# Tuning a nanobody against reactive intermediate/imine deaminase

The target is reactive intermediate/imine deaminase.

Target sequence: MKKAVIRTEKGFLSPSPLSQAVRAGGLIFISGQVPVDSKTRQVVSEEFAVQTRFVLESLKGIMDAAGGSLSQIVKTTVFLTDMSRFEEMNQIYREYFPEEPPARTCIGVKELPRKSQVEMEAIALE

Starting nanobody: QVQLVESGGGLVQVGGSLRLSCVVSGSNFADSFLGWYRQAPGKRREMVADIIASGMKLYAGSVKGRFTISRDNAKKTSYLQMNNVKPEDTGVYYCRLFDGESYWGQGTQVTVSS

All structures and binding outcomes here are computed predictions, and none has been measured in an experiment.

## Round 1: L58E

What L58E does to predicted binding is weaken it greatly. In the parent, L58 of CDR2 rests against target F54 and E57, whereas the mutant cannot be placed reliably. Glutamate probably suits this spot poorly, bringing negative charge beside an aromatic ring and another acid. The starting design remains the parent.

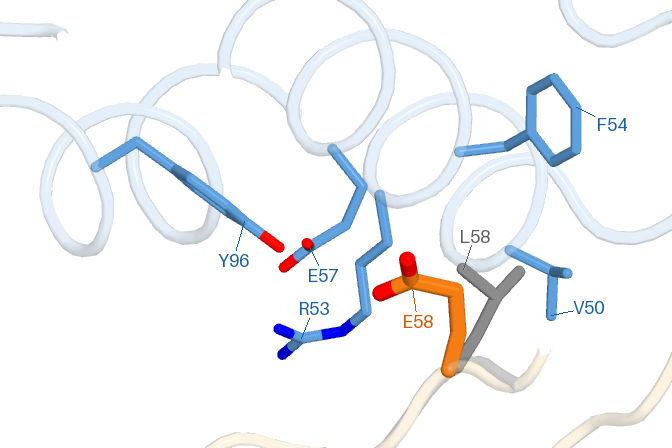
L58E, overlaid on the parent's pose near target V50, R53, F54 and E57, with the old side chain gray, the new one orange and target residues blue. These views use one predicted model apiece and draw its polar contacts as dashes; some don't hold up in repeat predictions, and the text doesn't count them.

## Round 2: F98M

The prediction is that F98M weakens binding sharply. F98 in CDR3 lies along the target loop from V43 to E46, and with methionine no dependable pose emerges. A flexible chain may be unable to replace the broad, rigid face of the ring. F98 stays.

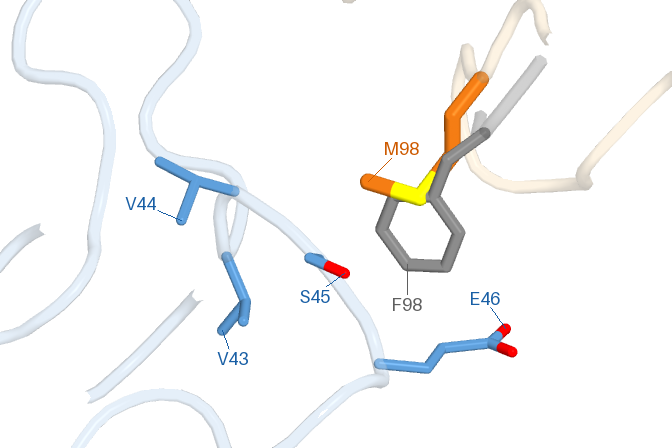
F98M beside target V43, V44, S45 and E46.

## Round 3: S54G + F98L

The binder is changed by S54G + F98L. What follows for predicted binding is severe impairment. Glycine removes the CDR2 hydroxyl that hydrogen bonds to target D37, and leucine removes the CDR3 ring that covers target V43 to E46. The resulting pose is uncertain, and either loss could be responsible. Both mutations are dropped.

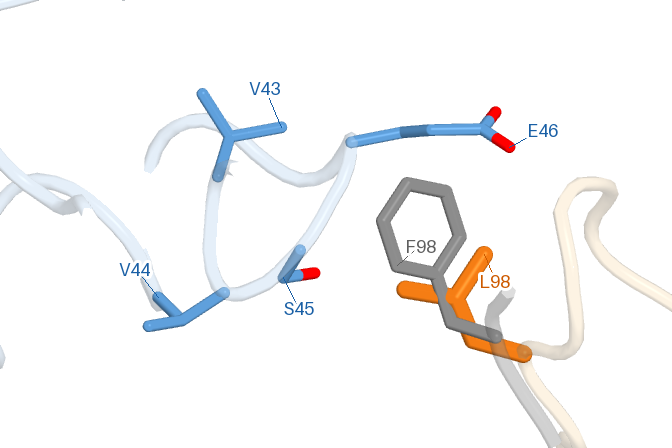
F98L beside target V43, V44, S45 and E46.

## Round 4: F33H

If F33H is applied to the binder, binding is expected to go up. In CDR1, phenylalanine contacts target D37, Q42 and V44, and histidine keeps the contacts with D37 and V44. Its smaller, polar ring is plausibly a better neighbor for the aspartate. The gain comes even though binder K64 now sits near the similarly charged target R53. This mutant becomes the parent.

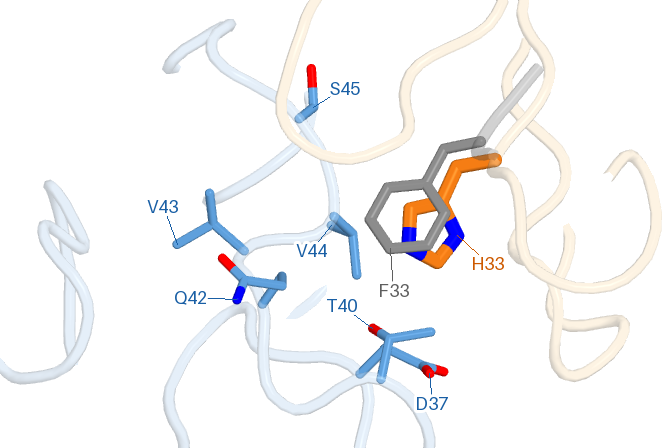
F33H among target D37, T40, Q42 and V44.

## Round 5: M56R

What M56R does to modelled binding is leave it about as is. Methionine in CDR2 touches target F54. Arginine keeps that contact, reaches target K10 and S58, and hydrogen bonds to S58 and the K10 backbone. Meanwhile, binder Y37, M47 and D50 lose their packing against target E47, R53 and V50, respectively, which may cancel the benefit. The parent is kept.

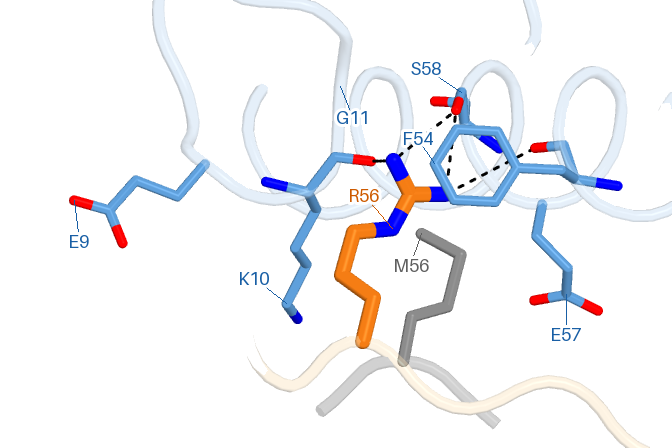
M56R near target K10, F54, E57 and S58.

## Round 6: I52T + D99N

The expectation is that I52T + D99N strengthens binding. In CDR2, threonine preserves isoleucine's packing against target V44 and F54 and turns a simple contact with target D37 into a hydrogen bond. The backbone of binder S54 also gains a bond to that aspartate.

Position 99 in CDR3 has no lasting target contact before or after, so I52T is the likelier contributor, although it is not tested alone. Both mutations carry forward.

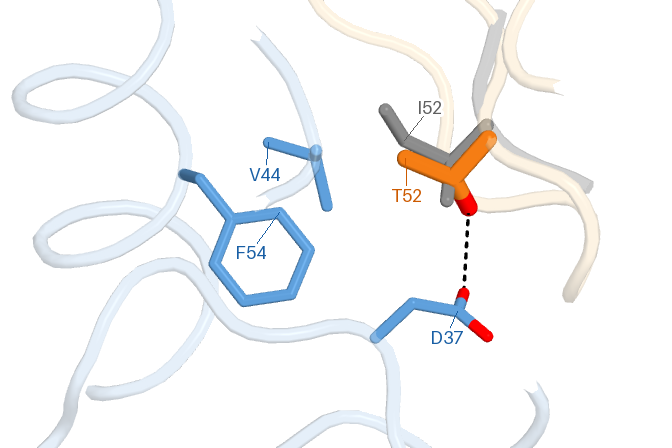
I52T with target D37, V44 and F54.

## Round 7: D50I

The binder is changed by D50I, and what follows is a predicted enhancement of binding. Both side chains at this CDR2 position lie against target V50, but isoleucine offers a hydrophobic partner and presumably avoids the cost of burying a charge.

Elsewhere, target E47 gains a hydrogen bond from binder Y37 and a salt bridge from binder R96, while binder M47 and F98 give up some packing. D50I joins the parent.

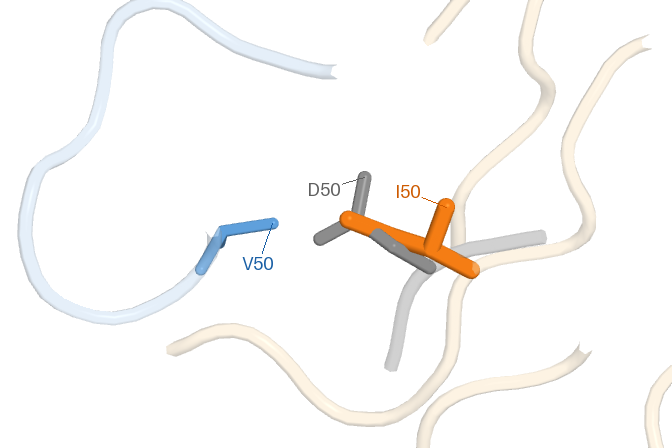
D50I next to target V50.

## Round 8: M56F

If M56F is applied, computed binding stays roughly flat. The ring keeps methionine's contacts with target F54 and E57 and trades target S58 for K10. Binder T52 loses touch with target F54, while binder H33 and F98 add packing. These exchanges appear to balance, and the parent keeps M56.

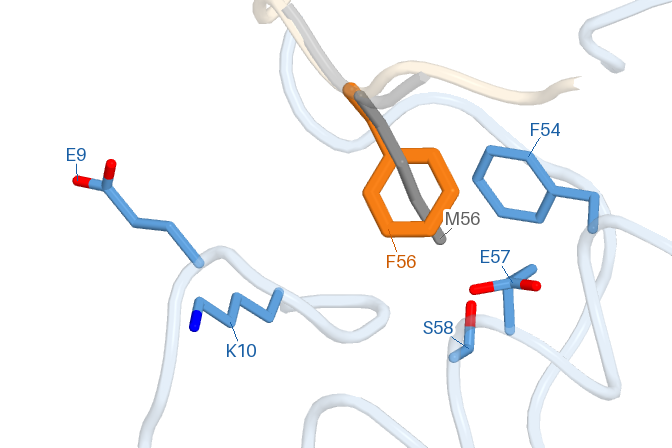
M56F near target K10, F54, E57 and S58.

## Round 9: H33L + R96E + G100Q

What H33L + R96E + G100Q does to predicted binding is weaken it severely. In the parent's CDR3, R96 hydrogen bonds to target S45 and forms salt bridges with target E46 and E47. Glutamate holds none of these. Binder L33 keeps target V44 but loses D37, while Q100 engages target Q42, which glycine only grazes.

Reversing a charge beside two acids is the most obvious suspect, though the three effects cannot be separated. None of the mutations is kept.

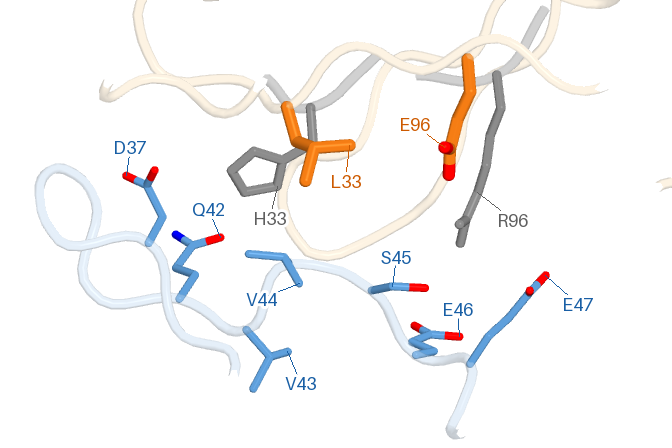
H33L and R96E with target D37, V44, S45, E46 and E47.

## Round 10: L58E

On the current parent, the prediction is that L58E weakens binding greatly. Glutamate leaves leucine's place against target F54 and E57, settles by target A49, V50 and R53, and forms a salt bridge with that arginine. The pose shifts, and the hydrogen bonds from binder A30 to target K39 and from binder Y37 to target E47 disappear. The new salt bridge apparently cannot pay for the disruption, and L58 stays.

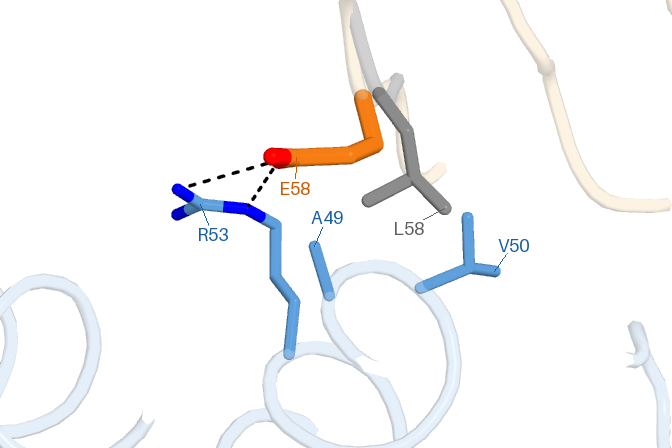
L58E near target A49, V50 and R53, with the parent overlaid on the new pose.

## Round 11: A30Q

The binder is changed by A30Q. What follows for modelled binding is no net effect. This CDR1 residue hydrogen bonds to target K39 through its backbone in both versions, which probably explains why the side chain matters little. The parent is unchanged.

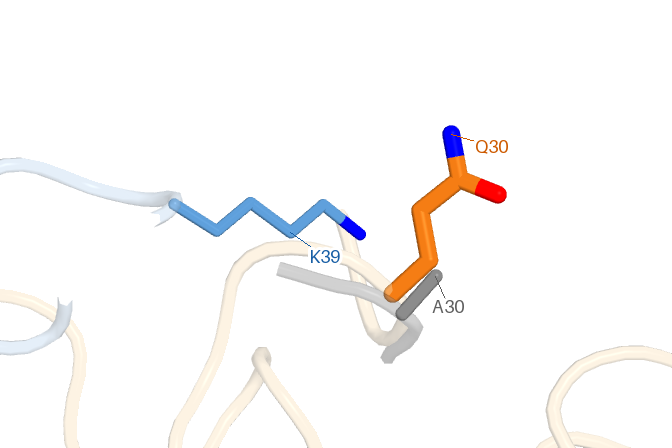
A30Q beside target K39.

## Round 12: L58W

If L58W is applied, binding is predicted to fall steeply. Tryptophan keeps target F54 and spreads onto target V44, V50 and R53, but leaves E57. Binder K64 loses its salt bridge to target E57, and binder Y59 its backbone hydrogen bond to target R53. The bulky ring may gain its contacts at its neighbors' expense. The mutation is discarded.

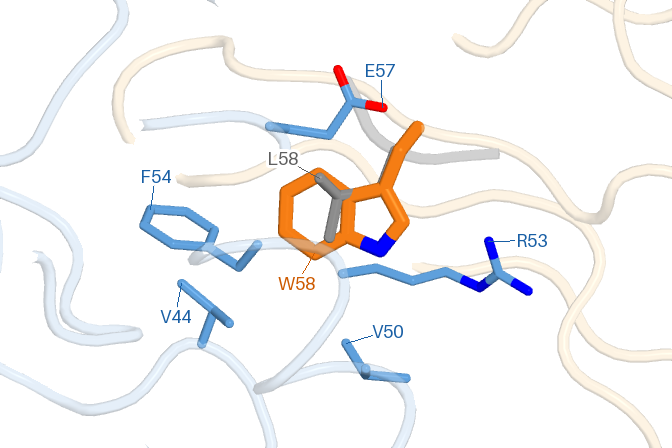
L58W among target V44, V50, R53, F54 and E57.

## Round 13: H33S + S54R + Y59F

What H33S + S54R + Y59F does to computed binding is weaken it. Serine retains only a faint touch on target V44, where histidine packs against both V44 and D37. Binder R54 reaches target E9 and S38 and keeps the backbone bond to target D37, but the side-chain bond is gone, as is the one from binder T52. In CDR2, F59 preserves the backbone bond to target R53.

A looser hold on target D37 is a plausible cause. The parent stands.

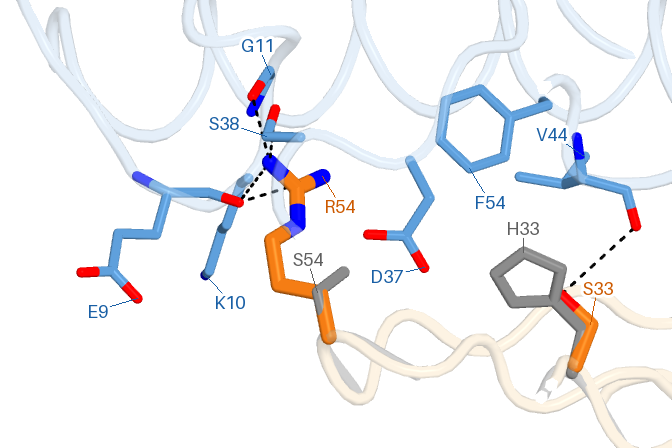
S54R and H33S with target E9, D37, S38 and V44.

## Round 14: A53R

The expectation is that A53R leaves binding essentially unchanged. Alanine in CDR2 only brushes target D37, K39 and T40. Arginine forms a salt bridge with D37 but also lies against the positive K39, and binder T52 and A30 lose their respective hydrogen bonds to those residues. Gains and losses seem to cancel, and A53 is retained.

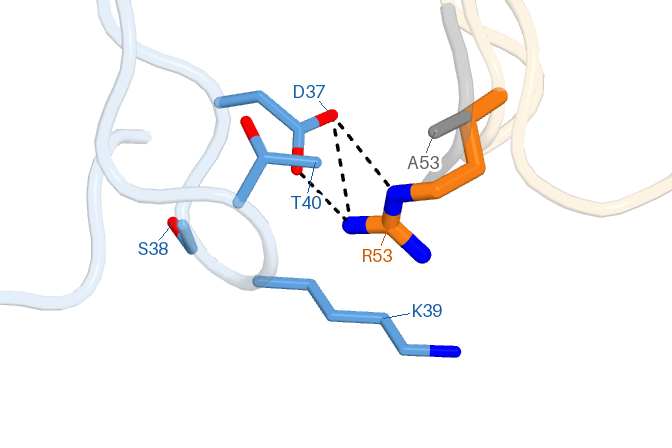
A53R beside target D37, S38, K39 and T40.

## Round 15: M56R + L58V + S102K

The binder is changed by M56R + L58V + S102K. What follows for predicted binding is enhancement. Binder R56 keeps methionine's packing against target F54 and S58, trades E57 for K10, and hydrogen bonds to S58 and the K10 backbone. Binder V58 stays on target F54 and swaps E57 for R53. In CDR3, K102 forms a salt bridge with target E46, which serine hardly reaches.

M56R alone is neutral on an earlier parent, so the gain may come from its companions or from the new context. All three carry forward.

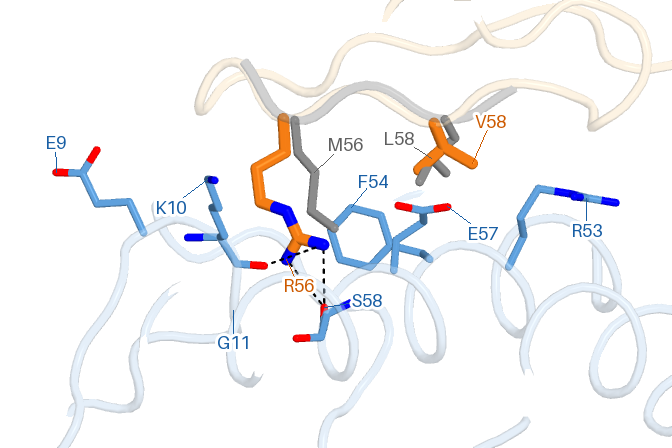
M56R and L58V with target K10, R53, F54, E57 and S58.

## Round 16: Y59N

If Y59N is applied, modelled binding stays about level. In this parent, Y59 makes only marginal contact with target R53, and asparagine does the same, so there seems little to gain or lose. Y59 stays.

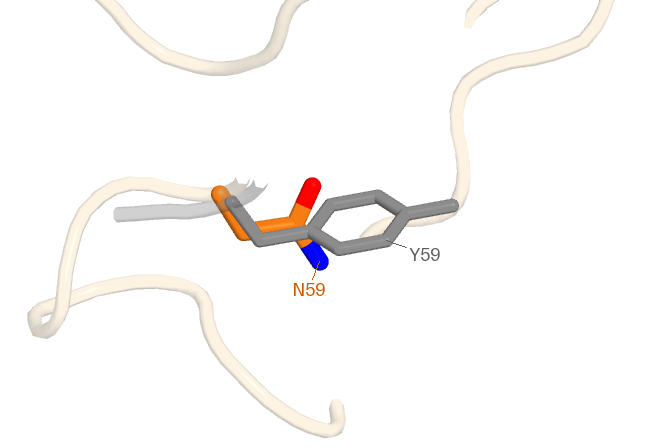
Y59N, with no target residue near enough to be drawn.

## Round 17: S54D + F98T

What S54D + F98T does to predicted binding is weaken it. Binder D54 keeps the backbone bond to target D37 and adds a bond to the backbone of target S38. However, it replaces serine's hydroxyl with a negative charge beside target D37, and binder T52 loses its bond there. T98 merely skims target V44, where phenylalanine covers V43 to E46. Repulsion and lost packing may both contribute, and the parent is kept.

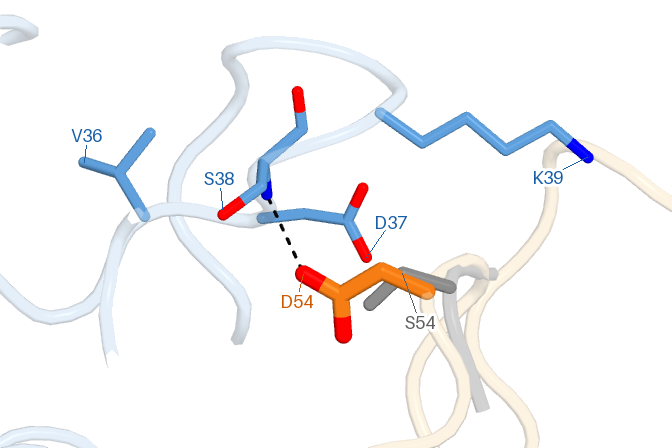
S54D near target V36, D37, S38 and K39.

## What this target wants from a binder

The best design comes from round 15 and carries F33H + D50I + I52T + M56R + L58V + D99N + S102K. It is predicted to bind far better than the starting nanobody, with a confidently modelled interface.

Final nanobody: QVQLVESGGGLVQVGGSLRLSCVVSGSNFADSHLGWYRQAPGKRREMVAIITASGRKVYAGSVKGRFTISRDNAKKTSYLQMNNVKPEDTGVYYCRLFNGEKYWGQGTQVTVSS

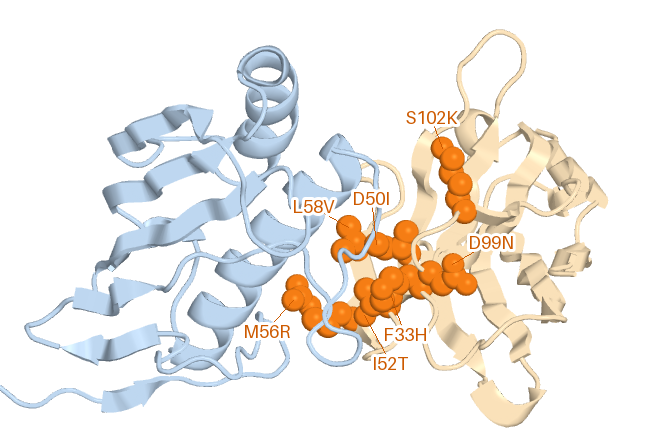
The final complex, with the target pale blue, the binder pale orange and the side chains that differ from the start as orange spheres.

Around target D37, the predictions favor compact polar side chains: binder H33 for packing, and T52 and S54 for hydrogen bonds. Along target V43 to E46, they favor the aromatic ring of binder F98. The acidic target pair E46 and E47 is matched by positive charge from binder R96 and K102, supported by Y37.

On the target helix, the predictions prefer medium-sized aliphatic residues: leucine or valine at binder position 58, against target F54, and isoleucine over aspartate at binder position 50, although its contact with target V50 is not evident in the final model. Binder position 56 accepts methionine, phenylalanine or arginine. Salt bridges from binder D31 to target K39 and from binder K64 to target E57 add to the interface.

The predictions argue against glutamate or tryptophan at binder position 58 and against removing the ring at 98. Acids at binder positions 54 and 96 also look unfavorable, though they appear only in combinations. Overall, the predictions favor new contacts that leave the key existing ones intact.